Q: What are the two proteins, and how does the starting design sit?

A: The target is a LytTR family transcriptional regulator from Cytophagales, possibly just one domain of it, and the design is a 93-residue minibinder.

Target: MNLINAIHVGSRTFLPVDEIEFIKADFSYSHIFLKNGNRILVSTNLQKLQERFGKTMVRVHRSFLINPEANIEIFGKEFISPSGRKGLISRRLGKNLNI

Starting binder: SEFTLEIDEDGDFSAFEPNGSITASEKVYYLFKGVRELMNSNKDFESKIKDILRIIVKNGQLKEAEEGMKKAGFSKEEMEKVKKLLKEVKEEQ

Modelled complex:
Amino acid sequence: MNLINAIHVGSRTFLPVDEIEFIKADFSYSHIFLKNGNRILVSTNLQKLQERFGKTMVRVHRSFLINPEANIEIFGKEFISPSGRKGLISRRLGKNLNI
Amino acid sequence: SEFTLEIDEDGDFSAFEPNGSITASEKVYYLFKGVRELMNSNKDFESKIKDILRIIVKNGQLKEAEEGMKKAGFSKEEMEKVKKLLKEVKEEQ
């Protein structure tokens, strides 16, 4: 793990964006889905994570933040990660992927 | 690798879930260790406790809850407090 580029995601845990496929909100905590198939749950909400990751992650739905460099496939209002996980893209926020 | 749970001084948690390597009973045990740690704090962490309890309820693991609390060292009094919070969380569903 390259700690210079690692982002604080919760408690004492830091992650570089290149380990992450996408992040899903659940109430006030977040599920961070890793490229290696593992998952990290943090008590940090999606809004705070979006602020911390900045432009390296794209908000595509009120509940989803994706890594655009993670080979995420887009199919209309859904996305599929390379690990086979699926999520949603809203009409308004899906526009963030085109820039 | 194994499931781990870490909680800091502000009650914020980070839990690592390895792909396909932990039983429901093991996960529930560690989640209740976290609940007990938050309950024993000087601060009011009720909201963060409920976040962990929501994980247990959403995963359909309530049947493991009493055994998990016993393994995590809960007293009878502590278990009664958590049962009240679990009822509140279930009513949210």

The binder's second strand pairs with a target strand, with backbone hydrogen bonds from Phe13, Ala15 and Glu17 to the target's Ser43, Leu41 and Arg39. Its first strand meets the target's Ser11 and Arg12, and its second helix lies over target residues Asp26 to Tyr29. All structures and outcomes here come from computation, with no experimental check.

Q: What does the first round, Phe13Trp in the binder's second strand, do?

A: Computed binding is essentially unchanged, so the starting design remains the current lead. Like phenylalanine, tryptophan rests against the target's Tyr29, Leu41, Val42 and Ser43. Binder Glu6 gains a hydrogen bond to target Thr13, without evident benefit.

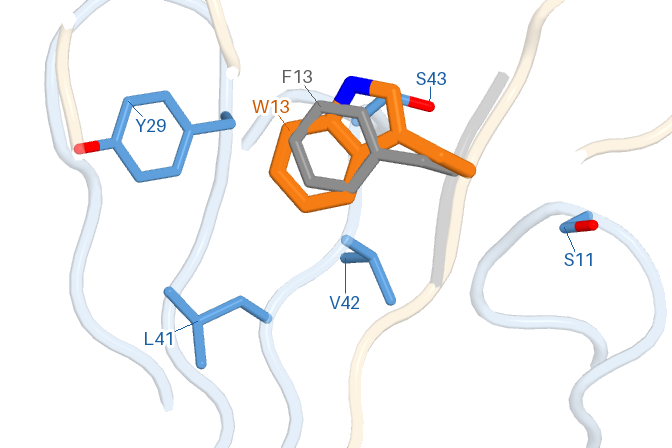
Phe13Trp beside target Tyr29, Leu41, Val42 and Ser43, with the old side chain gray, the new one orange and target residues blue. Each close-up shows one of several predicted models, with close polar atoms joined by dashes; the text follows the consensus of the predictions, so the two can differ.

Q: And its neighbor, Asp12Thr?

A: It ranks much lower. Aspartate hydrogen-bonds to the target's Ser43 and, through a backbone bond, to Ser11; threonine hardly reaches either. Binder Glu9 also loses its salt bridge to target Arg12, though Asp8 gains one. The branched side chain probably cannot reproduce this polar fit.

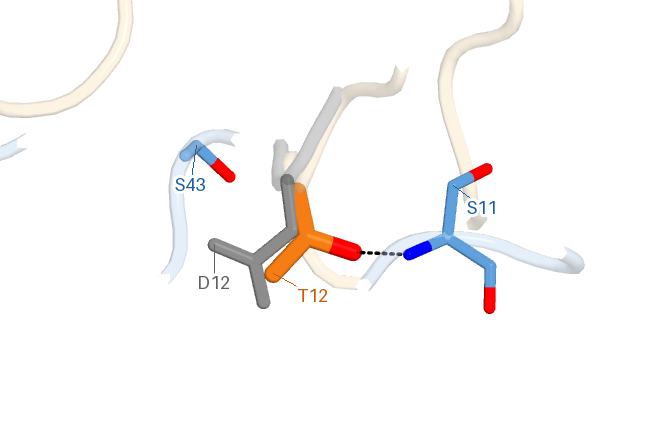
Asp12Thr with target Ser11 and Ser43.

Q: How does Ile55Met fare in the second helix?

A: The predicted effect is negative. Both side chains touch the target's Tyr29 and Leu41, but binder Phe13 loses contact with target Val42, and binder Asp51 its hydrogen bond to Ser28. Flexible methionine may fit this hydrophobic patch less snugly.

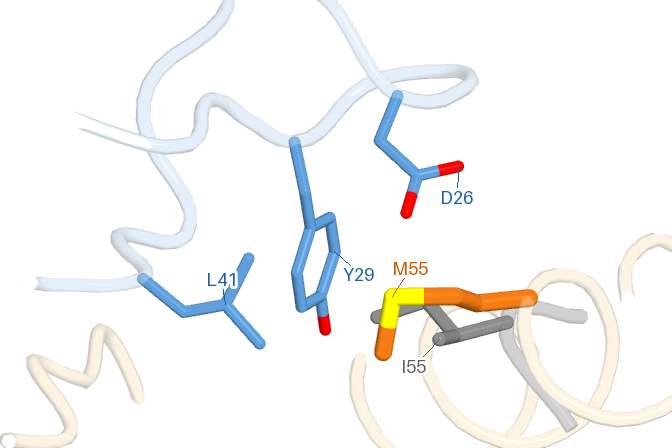
Ile55Met with target Asp26, Tyr29 and Leu41, the old binder superimposed on the new pose.

Q: What about Asn59Glu, a turn further along?

A: Computed binding goes up, and this becomes the current lead. Asparagine has no lasting contact with the target, whereas glutamate forms a salt bridge to its Arg39. That arginine already pairs with binder Glu17 but also lies near binder Lys27, so more negative charge plausibly suits the spot.

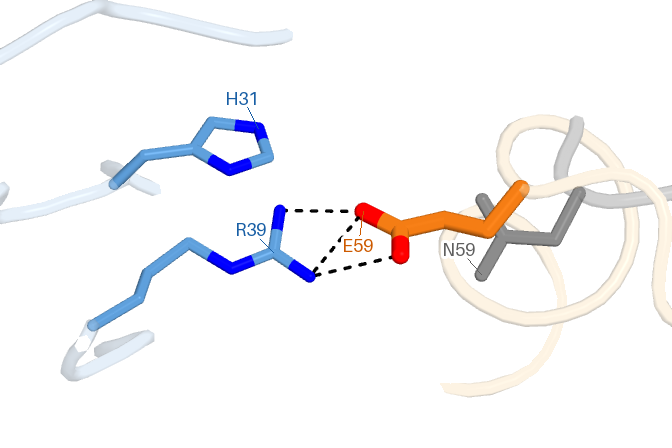
Asn59Glu with target His31 and Arg39.

Q: What happens with Phe13Trp now that Glu59 is present?

A: This time it ranks higher, and the current lead now carries both mutations. Tryptophan touches the same target residues as phenylalanine, while binder Asp51 loses its hydrogen bond to target Ser28. The larger ring may fill the site better, but the contacts do not explain why it helps only now.

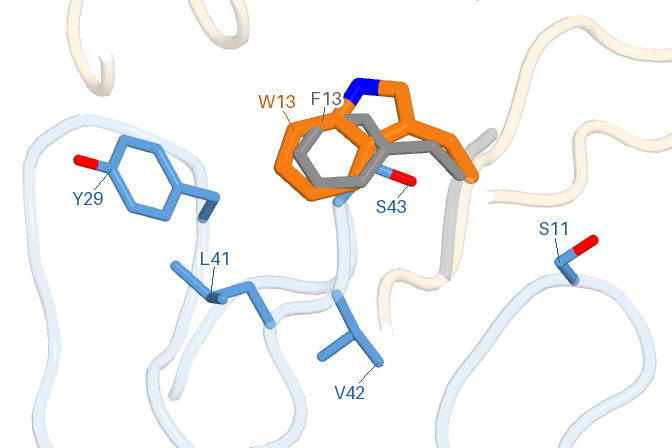
Phe13Trp in the Glu59 design, with target Tyr29, Leu41, Val42 and Ser43.

Q: And Glu6Asp in the first strand?

A: Computed binding goes down. In the current lead, Glu6 hydrogen-bonds to the target's Ser11, Thr13 and Arg12 backbone, and both leans on Arg12 and forms a salt bridge with it. Aspartate keeps the salt bridge but loses the Thr13 bond and the packing, suggesting that reach matters alongside charge.

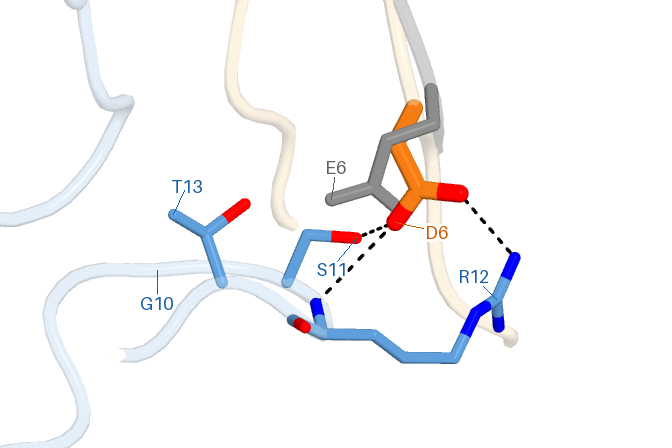
Glu6Asp with target Ser11, Arg12 and Thr13.

Q: What does Glu17Ser do in the second strand?

A: Its predicted effect is strongly negative. Serine preserves the backbone pairing and contact with target Arg39 but cannot form the salt bridge, and binder Ala15 slips away from the side of target Leu41. Glu59 apparently cannot replace this charge.

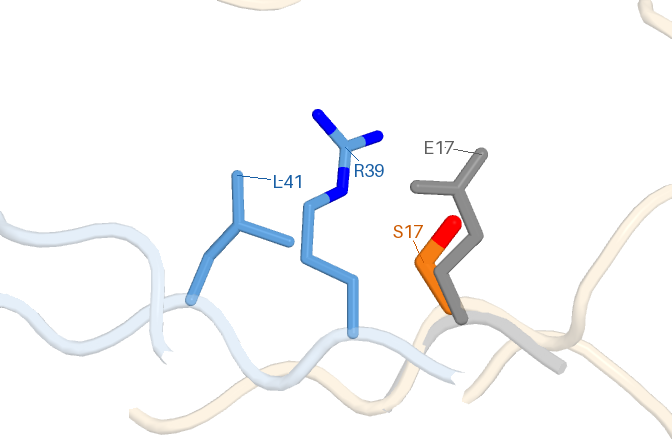
Glu17Ser with target Arg39 and Leu41.

Q: How about Thr23Pro, in a binder loop?

A: It ranks about level and is not kept. Neither residue holds a contact with the target. Binder Phe16 stops touching target Ile40, at no apparent cost.

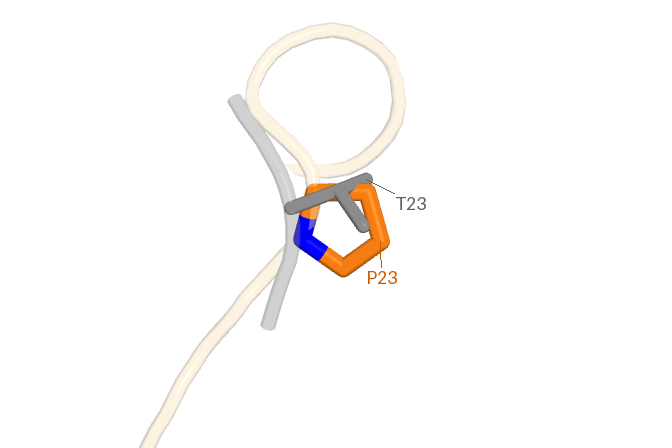
Thr23Pro, with no target residue near enough to draw.

Q: What comes of Arg54Leu in the second helix?

A: Computed binding goes down sharply. Arginine lies against the target's Phe27; leucine touches both Phe27 and Tyr29, while binder Asp51 loses Tyr29 and binder Ala15 its packing on Leu41. Arginine's flat, charged end may suit the aromatic ring in a way leucine cannot.

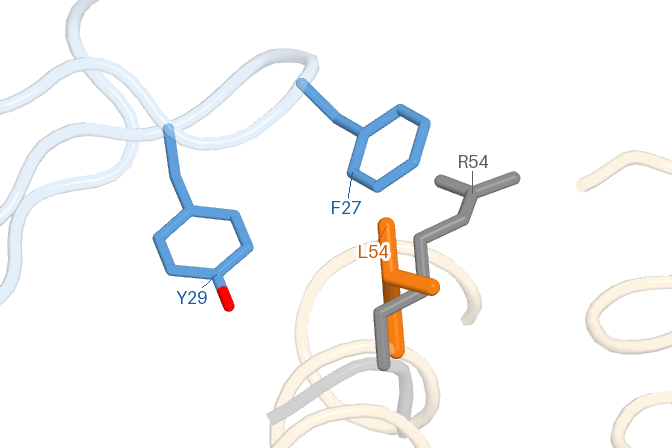
Arg54Leu with target Phe27 and Tyr29.

Q: And Lys58Ala, on the same helix?

A: The design ranks lower. Lysine rests against the target's Asp26 and forms a salt bridge with it. Alanine, short and uncharged, does neither, which probably accounts for the drop.

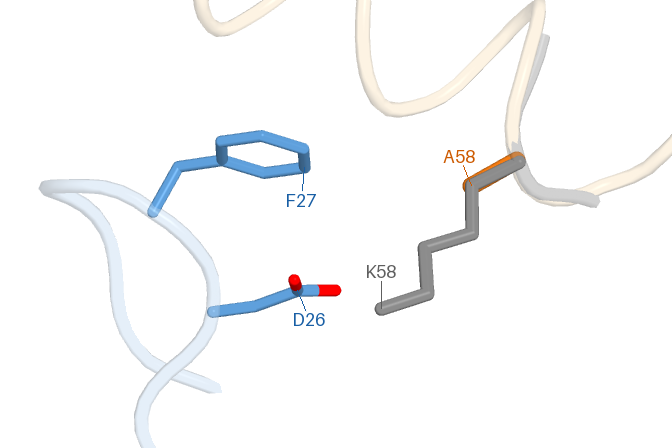
Lys58Ala with target Asp26 and Phe27.

Q: What about Asp8Phe in the first strand?

A: The predicted effect is large and negative. Aspartate sits against target Ser11, with a backbone hydrogen bond to it. Phenylalanine touches Ser11 and Arg12 but loses that bond, and binder Glu6 loses its hydrogen bonds to both residues and its packing on Arg12. The ring seems to disturb a polar network.

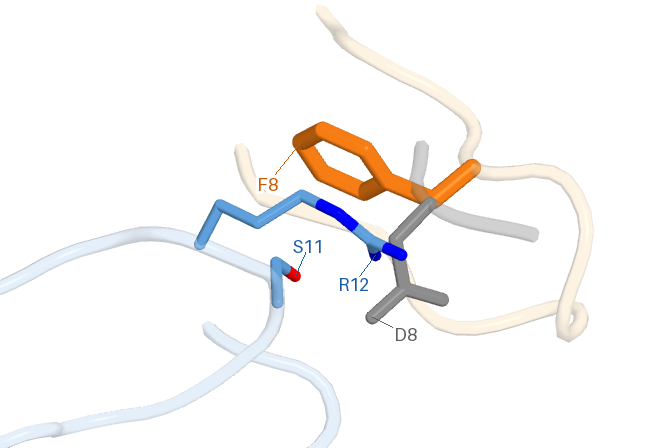
Asp8Phe with target Ser11 and Arg12.

Q: How does Phe16Leu do in the second strand?

A: Computed binding holds about steady, so the current lead stays. Leucine covers the target's Asn38 and Ile40 as phenylalanine does, though binder Ile55 loses touch with target Leu41. An aromatic ring appears unnecessary here.

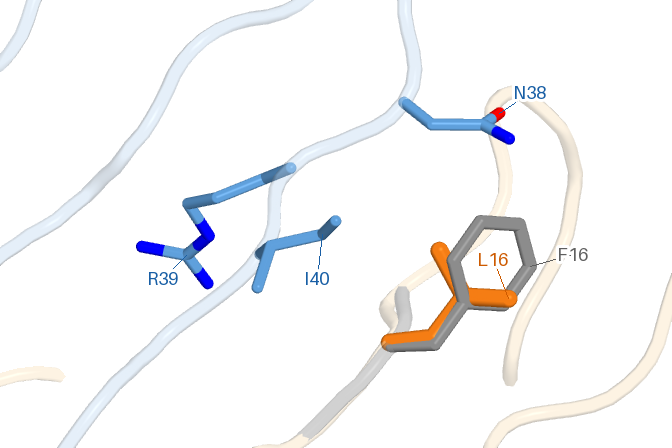
Phe16Leu with target Asn38, Arg39 and Ile40.

Q: And Arg54Lys?

A: It ranks far lower. Lysine keeps both the positive charge and the contact with target Phe27, so the contacts alone do not explain this. Together with the leucine result, it points to arginine's guanidinium group, which can stack on aromatic rings.

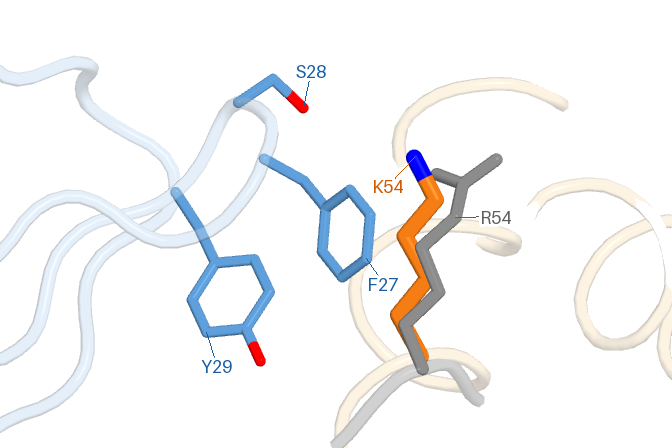
Arg54Lys with target Phe27, Ser28 and Tyr29.

Q: What does Asp8Tyr give?

A: Computed binding goes down steeply. Like phenylalanine, tyrosine touches the target's Ser11 and Arg12, gives up the backbone bond to Ser11 and costs binder Glu6 the same contacts. Its hydroxyl does not help; bulk, lost charge or both may be responsible.

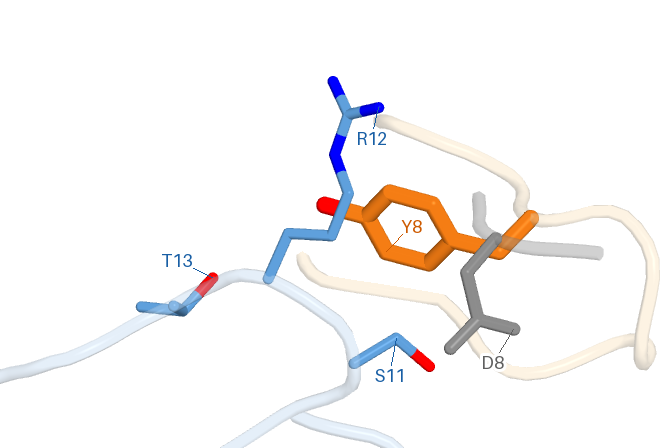
Asp8Tyr with target Ser11, Arg12 and Thr13.

Q: How does Asp51Asn fare in the second helix?

A: The predicted effect is markedly negative. Aspartate lies against the target's Ser28 and Tyr29; asparagine keeps Tyr29 and hydrogen-bonds to Ser28, so the contacts offer no clear reason. The charge may matter, perhaps by positioning the binder's nearby Arg54.

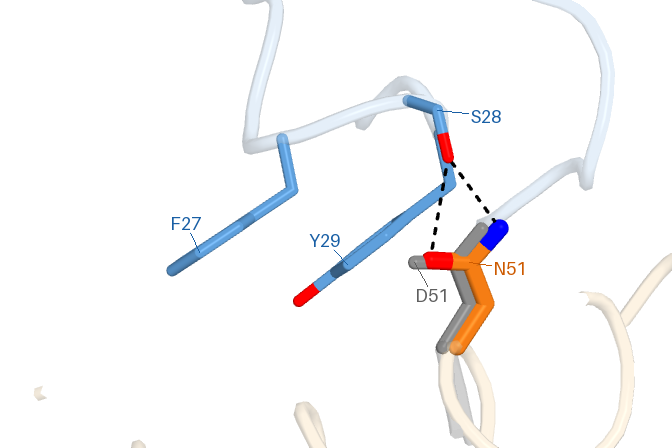
Asp51Asn with target Phe27, Ser28 and Tyr29.

Q: And Ala15Asp, in the second strand?

A: It ranks much lower, and no reliable bound arrangement emerges. Alanine pairs with the backbone of target Leu41 and nestles against that residue. A charge beside this hydrophobic side chain probably disrupts the strand pairing, though the new contacts are unknown.

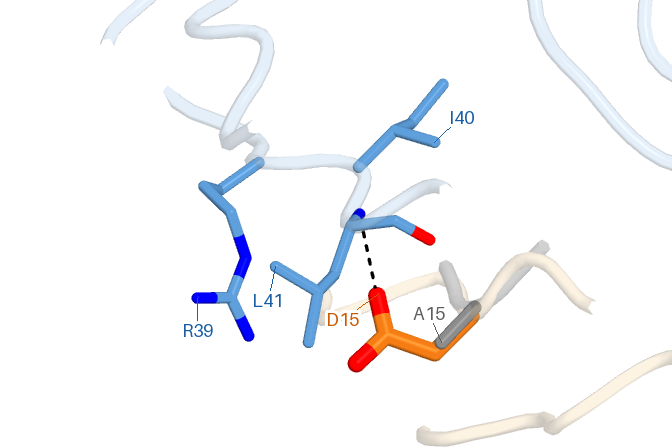
Ala15Asp with target Arg39, Ile40 and Leu41.

Q: Which design comes out best overall?

A: The one carrying Phe13Trp/Asn59Glu. It ranks far higher than the start, and its interface is predicted with confidence.

Final binder: SEFTLEIDEDGDWSAFEPNGSITASEKVYYLFKGVRELMNSNKDFESKIKDILRIIVKEGQLKEAEEGMKKAGFSKEEMEKVKKLLKEVKEEQ

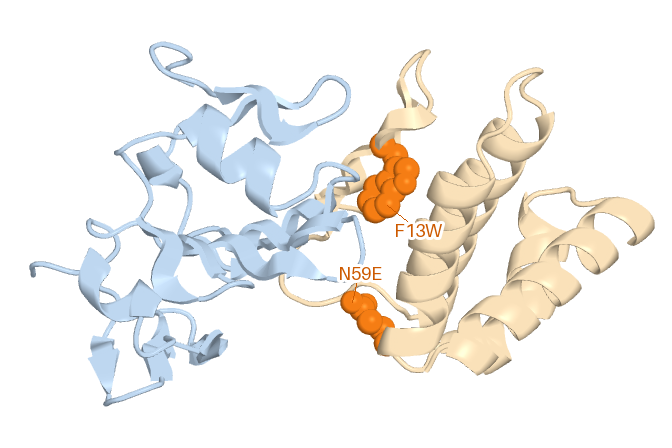
The final complex, with the target pale blue, the binder pale orange and the side chains changed from the start as orange spheres.

Q: So what does this target want from a binder?

A: The predictions favor a strand paired with target residues Arg39 to Ser43, with a small nonpolar residue at binder position 15 and a large aromatic at 13, preferably tryptophan once Glu59 is present. Isoleucine suits position 55 against the target's Tyr29 and Leu41, while 16 accepts leucine or phenylalanine.

Around that core, they favor matched charges: binder Glu17 and Glu59 for target Arg39, binder Lys58 for target Asp26, and binder Glu6, Asp8 and Asp12 around the target's Ser11 and Arg12. The binder's Arg54 and Asp51 are preferred beside target Phe27 to Tyr29.

They argue against aromatics at binder position 8, aspartate at 15 and removing these charges. Even conservative swaps at 6, 51, 54 and 55 lower computed binding, so keeping a contact is no guarantee of keeping its benefit.